# Antibody Fv variants against a DUF4242 domain-containing protein

Target, a DUF4242 domain-containing protein from Pseudomonadota: MPTLYYVQGFRAKGRKLEPDVPQAKKTAEAAIAAAERIALTRAGVWAYSADVDVEADTYDEPKVLFSAGTLPEGLLG

Starting Fv, numbered sequentially along each chain: VH: QVQLVQSGAEVKKPGASVKVSCKAFGYTFLDHNLHWVRQAPGQGLEWVGWIIPGYGVSNYAQKFQGRVTMTRDTSISTAYMELSRLRSDDTAVYYCARVHRYTTVLRIWGQGTMVTVSS VL: DIQMTQSPSSVSASVGDRVTIACRASESIDILLNWYQQRPGKAPQLLIYAASNLLSGVPSRFSGSGSGTDFTLTINSLQPEDFATYYCQQFIEMPFTFGGGTKLEIK

This is the structural model for those sequences.
């Protein structure tokens, strides 16, 4: 099924990280560019691709395209 | 089978609050996010907000900011939407809908909860 | 907020007809648009995601197209079960707004 591309930032709140909503992008390049922009205002950011099998309600492990800053433990594997 | 089961219909007076529940079955609650969408009688769909159950973090459409609170109890795989200072134009069916935490495509919906606000 | 405009607001058609429903976004949403069907008294059901991707189990008479700001849902050879209300929804940014809906009625 189709590959969707996403960018997600994480905001620092005290000692914790709070996720932004994932933002969908048409291409890997757009997701990476967006991640680079929001990294300037976020504690951490990642851009990834996800193969969406909406019918089966199953998802492969996301493929990391770009990451910067501080991210939750285990996010990148 | 994956499903979302919502609490029963509610009748409220203006100024009261309502708390709608949405219980998840057949999947790992923390791997998915929940959205809330409402529909006034005879009207279209309106996005209210969402919650990330693993973090307890929520975001709301600006229209509802200050009146809505979205929470969850992870021990019973249940999400809640509470709307306060109810008015007659809050009369609607309230739906919860599920999306995988990495995506934003709403495939699985609860059956809806009718909330009627009348004097 | 991104405004989603659907047209027509209602359409009356016969079994076997071809119907096209339009959805326009107030700014570019690329292909990040979903289509839902809602039968009376039921929750919405996803038909098509990311403009043109038909869910398995949705009849092949349904199709979606478009990118940018202009999108269409097409139903070829209407069946009795297709008489419902159809909604588009953008998912590029919060709030994830819906179109006003198109009610498809039997003639």

All structures and changes in binding described here are computed, not measured.

## Light-chain loops and CDR-H2

The first variant changes light-chain aspartate 30 to serine, asparagine 53 to valine and isoleucine 92 to leucine. Asp30 contacts target Lys26, Asn53 contacts target Pro2, and Ile92 grazes target Gln23 and Ala24. Relative to the starting design, predicted binding improves, and this variant becomes the template, the best design so far and the basis for further replacements. Ser30 and Val53 keep the same partners, while Leu92 reaches target Lys26. Better packing around that lysine may contribute, although no replacement is tested alone.

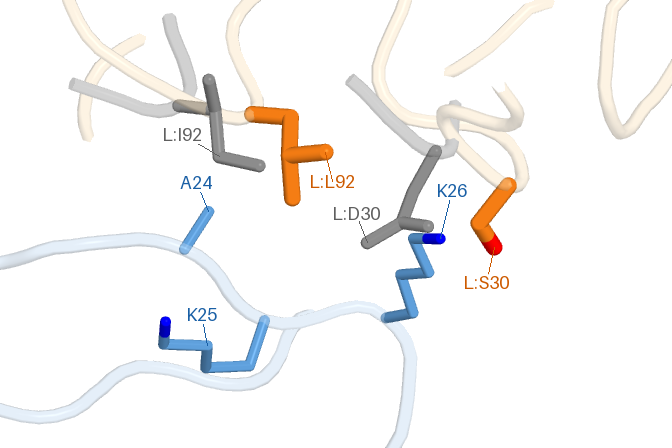
Light-chain isoleucine 92 to leucine and aspartate 30 to serine (old side chains gray, new orange), with target Ala24, Lys25 and Lys26 (blue). Dashes in these pictures mark polar contacts in a single prediction; the text follows the consensus of the predictions, so the two can differ.

The next changes heavy-chain tryptophan 50 and tyrosine 55 to leucine, and light-chain leucine 55 to asparagine. The originals contact, respectively, target Val21 and Pro22, Glu18 and Pro19, and Val54 and Glu55. For predicted binding, the combination is detrimental. The new leucines retain only target Val21 and Pro19, and the asparagine scarcely reaches target Val54, suggesting a cost from lost nonpolar packing.

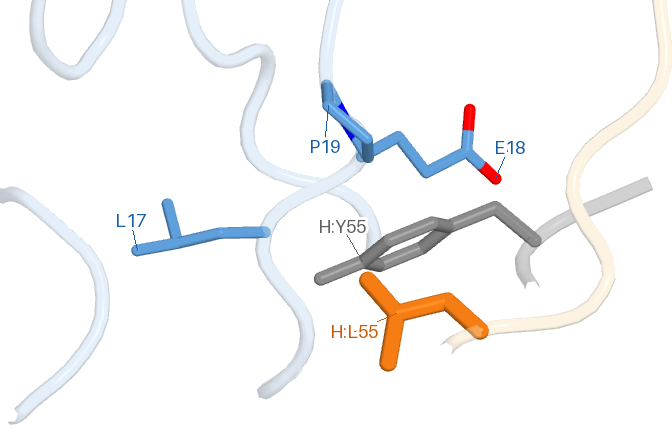
Heavy-chain tyrosine 55 to leucine, with target Leu17, Glu18 and Pro19.

Light-chain leucine 32, which rests on target Ala24, is changed to isoleucine. The result is predicted to be a poorer binder than the template. Ile32 adds contact with target Lys26, but heavy-chain Thr104 loses a hydrogen bond to target Tyr6, and neighbouring packing thins. Branching nearer the backbone may shift how the Fv sits.

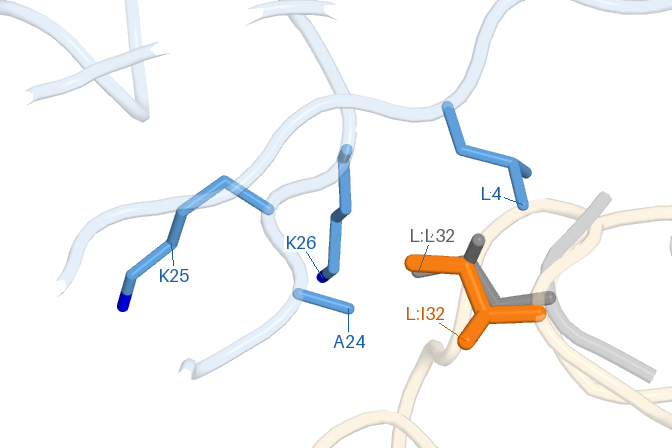
Light-chain leucine 32 to isoleucine, with target Leu4, Ala24 and Lys26.

Heavy-chain asparagine 33 to tryptophan is combined with light-chain alanine 50 to tryptophan and serine 56 to tyrosine. Asn33 grazes target Pro22, Ala50 contacts target Pro2, and Ser56 hydrogen-bonds to target Glu55. Placed in the template, these replacements shift predicted binding very unfavorably. The complex cannot be modelled reliably, so crowding by the larger rings is only a conjecture.

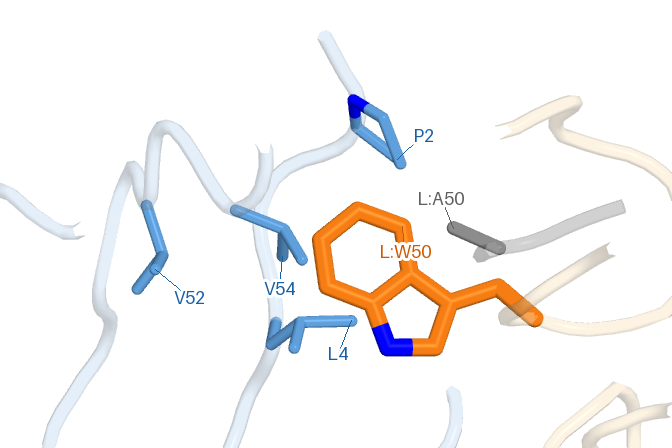
Light-chain alanine 50 to tryptophan, with target Pro2, Leu4, Val52 and Val54.

## CDR-H3 and CDR-L3

Heavy-chain tyrosine 102 to tryptophan and arginine 107 to aspartate accompany light-chain leucine 32 to isoleucine. Tyr102 lies against target Trp46, Tyr48, Tyr59 and Pro62, Arg107 against target Val54 and Glu55, and Leu32 against target Ala24. Of template and variant, the better predicted binder is the template. Trp102 loses packing with target Tyr48 and Tyr59, Asp107 makes little contact, and Ile32 again reaches target Lys26. Aspartate may suit this acidic region poorly, but Ile32 is already unfavorable alone.

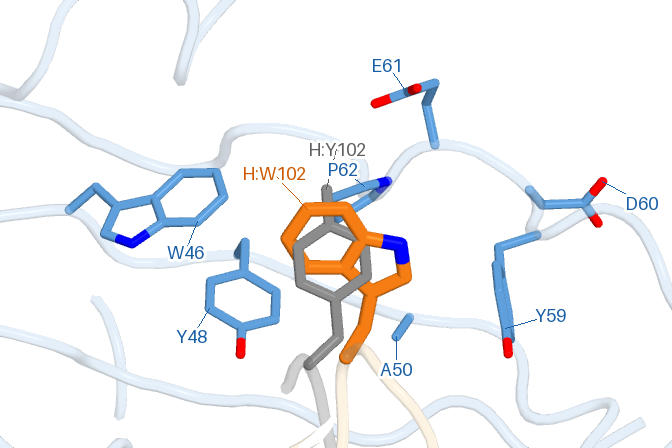
Heavy-chain tyrosine 102 to tryptophan, with target Trp46, Tyr48, Tyr59 and Pro62.

Another variant changes heavy-chain asparagine 33 to tyrosine and threonine 104 to isoleucine, plus light-chain leucine 55 to valine. Asn33 grazes target Pro22, Thr104 hydrogen-bonds to target Tyr6, and Leu55 covers target Val54 and Glu55. The set appears detrimental to modelled binding. Tyr33 now packs against the proline, but Val55 hardly reaches the target and Ile104 meets target Tyr6 without hydrogen bonding. Losing those bonds plausibly contributes.

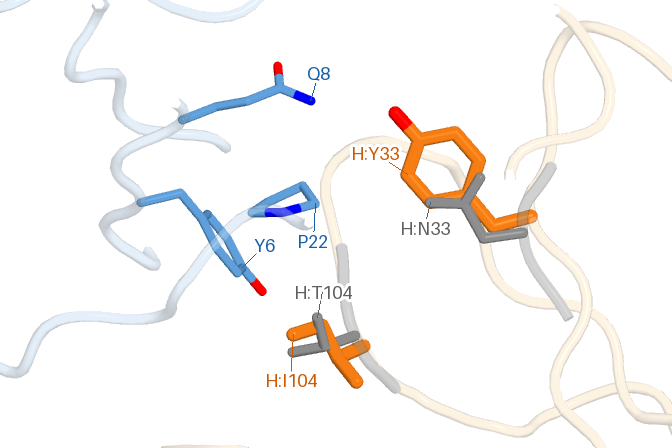
Heavy-chain threonine 104 to isoleucine and asparagine 33 to tyrosine, with target Tyr6, Gln8 and Pro22.

Light-chain methionine 94, in contact with target Val21, is changed to tyrosine. Relative to the template, predicted binding improves, and the replacement is kept. The ring preserves that contact, and Tyr94 adds a hydrogen bond to the target Pro22 backbone. This site seems to reward nonpolar surface combined with a well-placed donor.

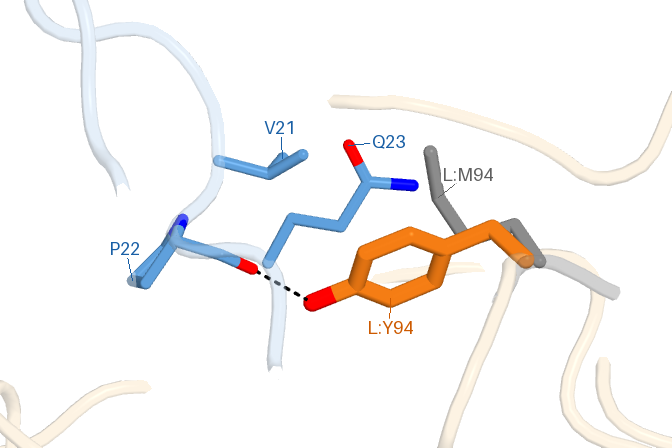
Light-chain methionine 94 to tyrosine, with target Val21, Pro22 and Gln23.

Light-chain tyrosine 94, now engaging target Val21 and Pro22, is changed to arginine. For predicted binding, this is strongly detrimental. Arg94 still touches the valine but loses the backbone hydrogen bond, and heavy-chain Arg107 loses a salt bridge to target Glu55. A flexible, charged side chain probably substitutes poorly for the ring.

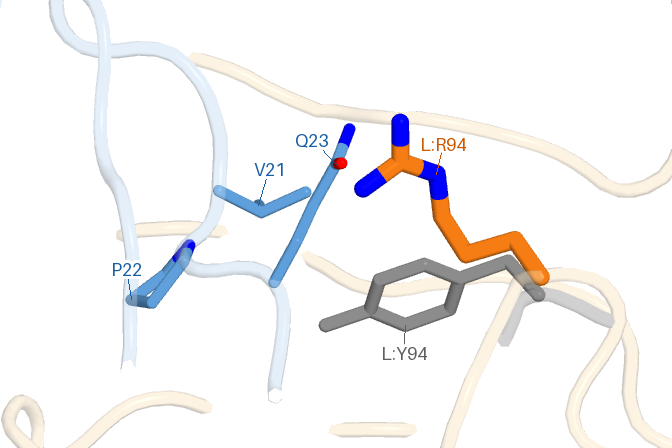
Light-chain tyrosine 94 to arginine, with target Val21, Pro22 and Gln23.

Heavy-chain tyrosine 102 is changed to phenylalanine. In this template it contacts target Trp46 and Pro62 and makes a backbone hydrogen bond to target Tyr48. The variant is predicted to bind on par with the template and is not adopted. Phe102 keeps these interactions and also packs against target Tyr48 and Leu76, suggesting that the hydroxyl is dispensable.

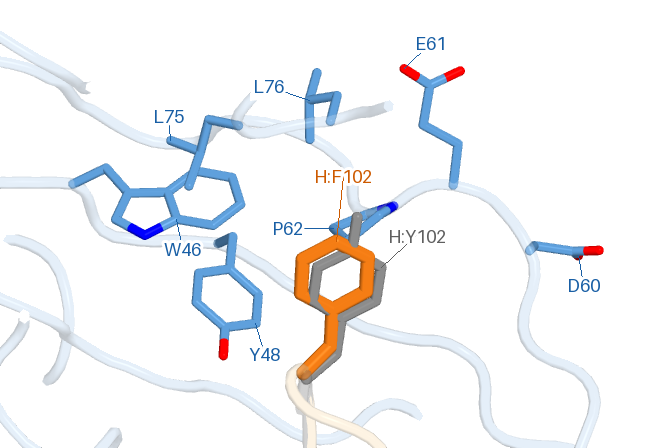
Heavy-chain tyrosine 102 to phenylalanine, with target Trp46, Tyr48, Pro62 and Leu76.

Heavy-chain valine 105, which contacts target Val54, is changed to isoleucine. In the template, this shifts predicted binding favorably and is carried forward. Ile105 keeps the same partner, while light-chain Tyr49 gains contact with target Val52, and light-chain Leu55 with target Val54 and Glu55. The extra carbon may fill out a hydrophobic patch shared by both chains.

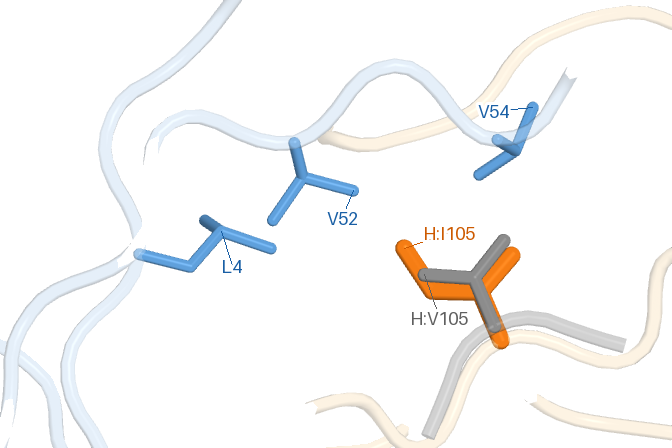
Heavy-chain valine 105 to isoleucine, with target Leu4, Val52 and Val54.

## Around target Val21 and Tyr6

Heavy-chain tryptophan 50 to methionine and asparagine 59 to leucine are combined with light-chain glutamate 93 to serine. Trp50 contacts target Val21, Asn59 has no consistent partner, and Glu93 grazes target Gln23. Neither variant nor template is the better predicted binder, so the template stands. Met50 and Leu59 both meet the valine, and Ser93 has no lasting contact. Their aliphatic packing may stand in for the indole.

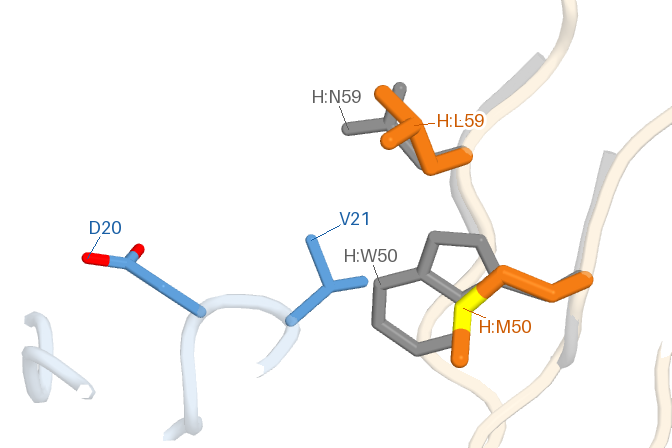
Heavy-chain tryptophan 50 to methionine and asparagine 59 to leucine, with target Asp20 and Val21.

Heavy-chain threonine 104 is changed to methionine. The threonine lies against target Tyr6 and Pro22, hydrogen-bonding to the tyrosine through both backbone and side chain. The replacement appears highly detrimental to computed binding. Met104 retains the packing but, like isoleucine, loses the bonds, suggesting that nonpolar contact is insufficient here.

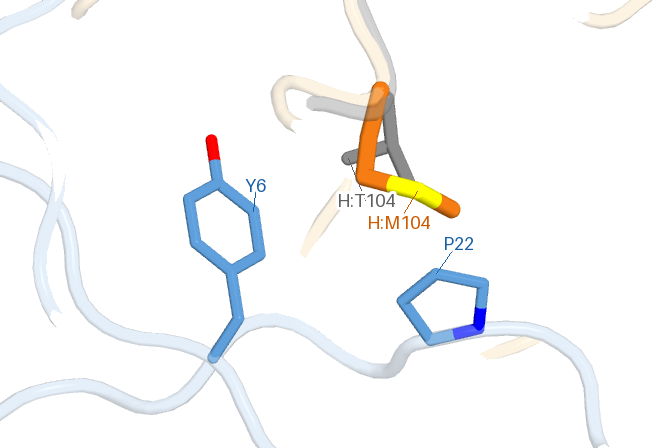
Heavy-chain threonine 104 to methionine, with target Tyr6 and Pro22.

## The acidic target loop and flanking contacts

Heavy-chain arginine 98, salt-bridged to target Asp57, is changed to proline. Predicted binding persists essentially unchanged, and the template is retained. Pro98 has no stable target partner, so the bridge may contribute little, as is common for charge pairs competing with water.

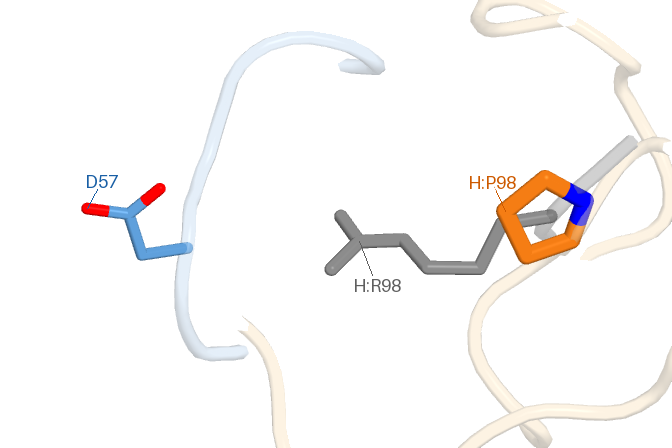
Heavy-chain arginine 98 to proline, with target Asp57.

Heavy-chain arginine 107 to serine joins light-chain valine 53 to asparagine and glutamate 93 to aspartate. The originals touch target Val54, Pro2 and, marginally, Gln23, respectively. For predicted binding the combination is neutral, and it is not kept. Ser107 largely withdraws, Asn53 keeps its proline contact, and Asp93 hydrogen-bonds to target Gln23. The effects may be small or may cancel.

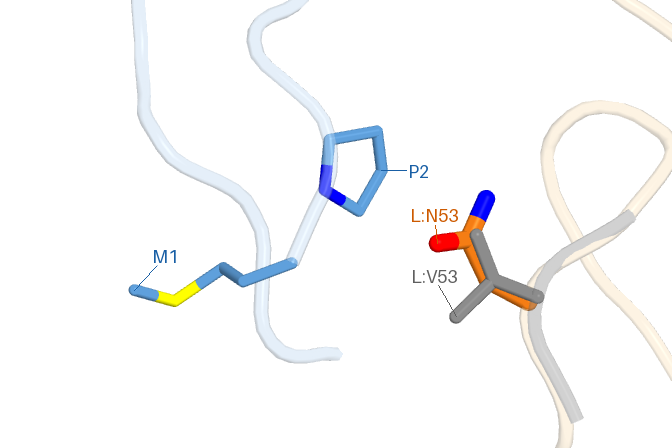
Light-chain valine 53 to asparagine, with target Met1 and Pro2.

Heavy-chain threonine 103, lying against target Val52 and Tyr59, is changed to tyrosine. Binding is expected to be on par with the template, which stays. Tyr103 contacts target Tyr6, Val52 and Val54 and hydrogen-bonds to the target Asp53 backbone. These contacts do not explain the lack of gain.

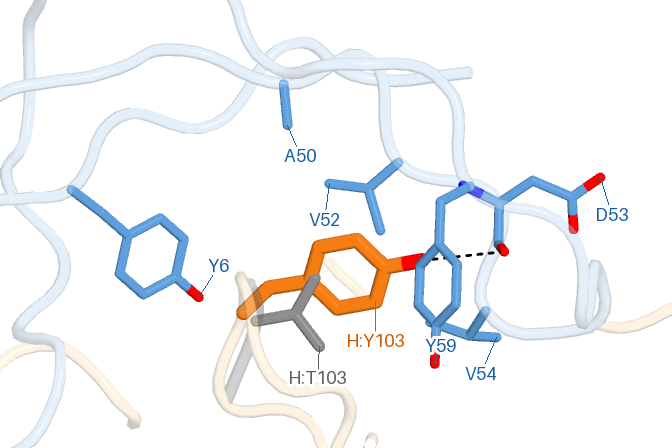
Heavy-chain threonine 103 to tyrosine, with target Tyr6, Val52, Asp53, Val54 and Tyr59.

Heavy-chain threonine 104 to methionine is combined with light-chain serine 56 to histidine and leucine 92 to tryptophan. Thr104 hydrogen-bonds to target Tyr6 and Ser56 to target Glu55, while Leu92 contacts target Lys26. In the template, the set shifts predicted binding sharply for the worse. Trp92 spreads across target Ala24 to Lys26, but light-chain Ser28 and Ser30 lose that lysine. His56 keeps the backbone hydrogen bond but not the side-chain one. Met104 again loses its bonds and, given its effect alone, could account for the decline.

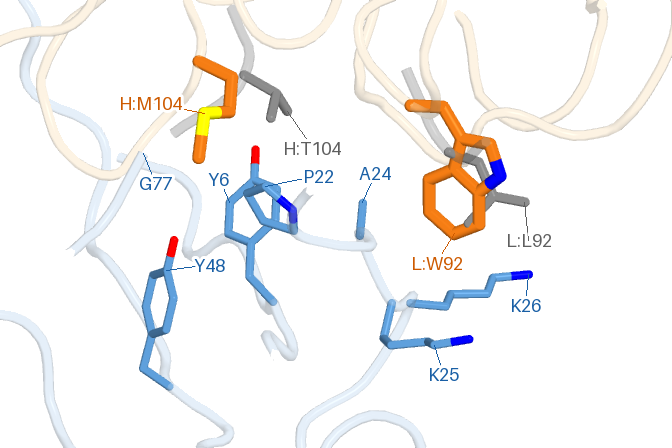
Heavy-chain threonine 104 to methionine and light-chain leucine 92 to tryptophan, with target Tyr6, Pro22 and Ala24 to Lys26.

## The whole interface

The best design carries light-chain Ser30, Val53, Leu92 and Tyr94 with heavy-chain Ile105, and is predicted to bind far better than the starting Fv.

Its sequence: VH: QVQLVQSGAEVKKPGASVKVSCKAFGYTFLDHNLHWVRQAPGQGLEWVGWIIPGYGVSNYAQKFQGRVTMTRDTSISTAYMELSRLRSDDTAVYYCARVHRYTTILRIWGQGTMVTVSS VL: DIQMTQSPSSVSASVGDRVTIACRASESISILLNWYQQRPGKAPQLLIYAASVLLSGVPSRFSGSGSGTDFTLTINSLQPEDFATYYCQQFLEYPFTFGGGTKLEIK

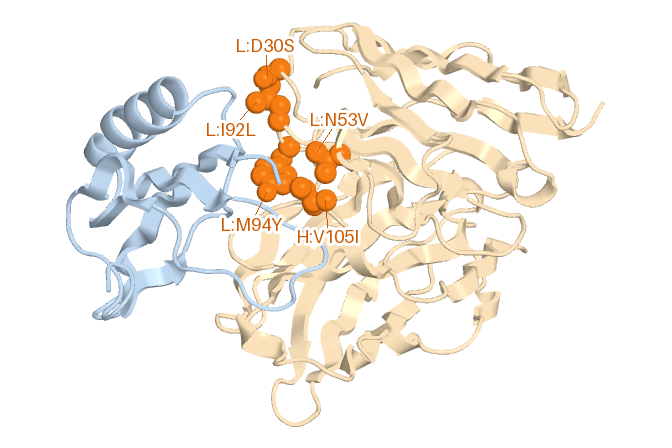
The final complex, with the target pale blue, the binder pale orange and side chains differing from the start as orange spheres.

In the heavy chain, the predictions favor a small, hydrogen-bonding threonine at 104 against target Tyr6, isoleucine at 105 against target Val54, and tyrosine or phenylalanine at 102 beside target Trp46 and Tyr48. In the light chain, they favor tyrosine at 94 beside target Val21 and Pro22, and leucine at 32 against target Ala24. Light-chain Ser30, Val53 and Leu92 are supported only as a group. Heavy-chain positions 98 and 103 tolerate the replacements tried.

The predictions disfavor methionine at heavy-chain 104, arginine at light-chain 94 and isoleucine at light-chain 32. Combined variants also caution, less specifically, against shortening or making polar light-chain Leu55, and against replacing several small residues with large aromatics at once.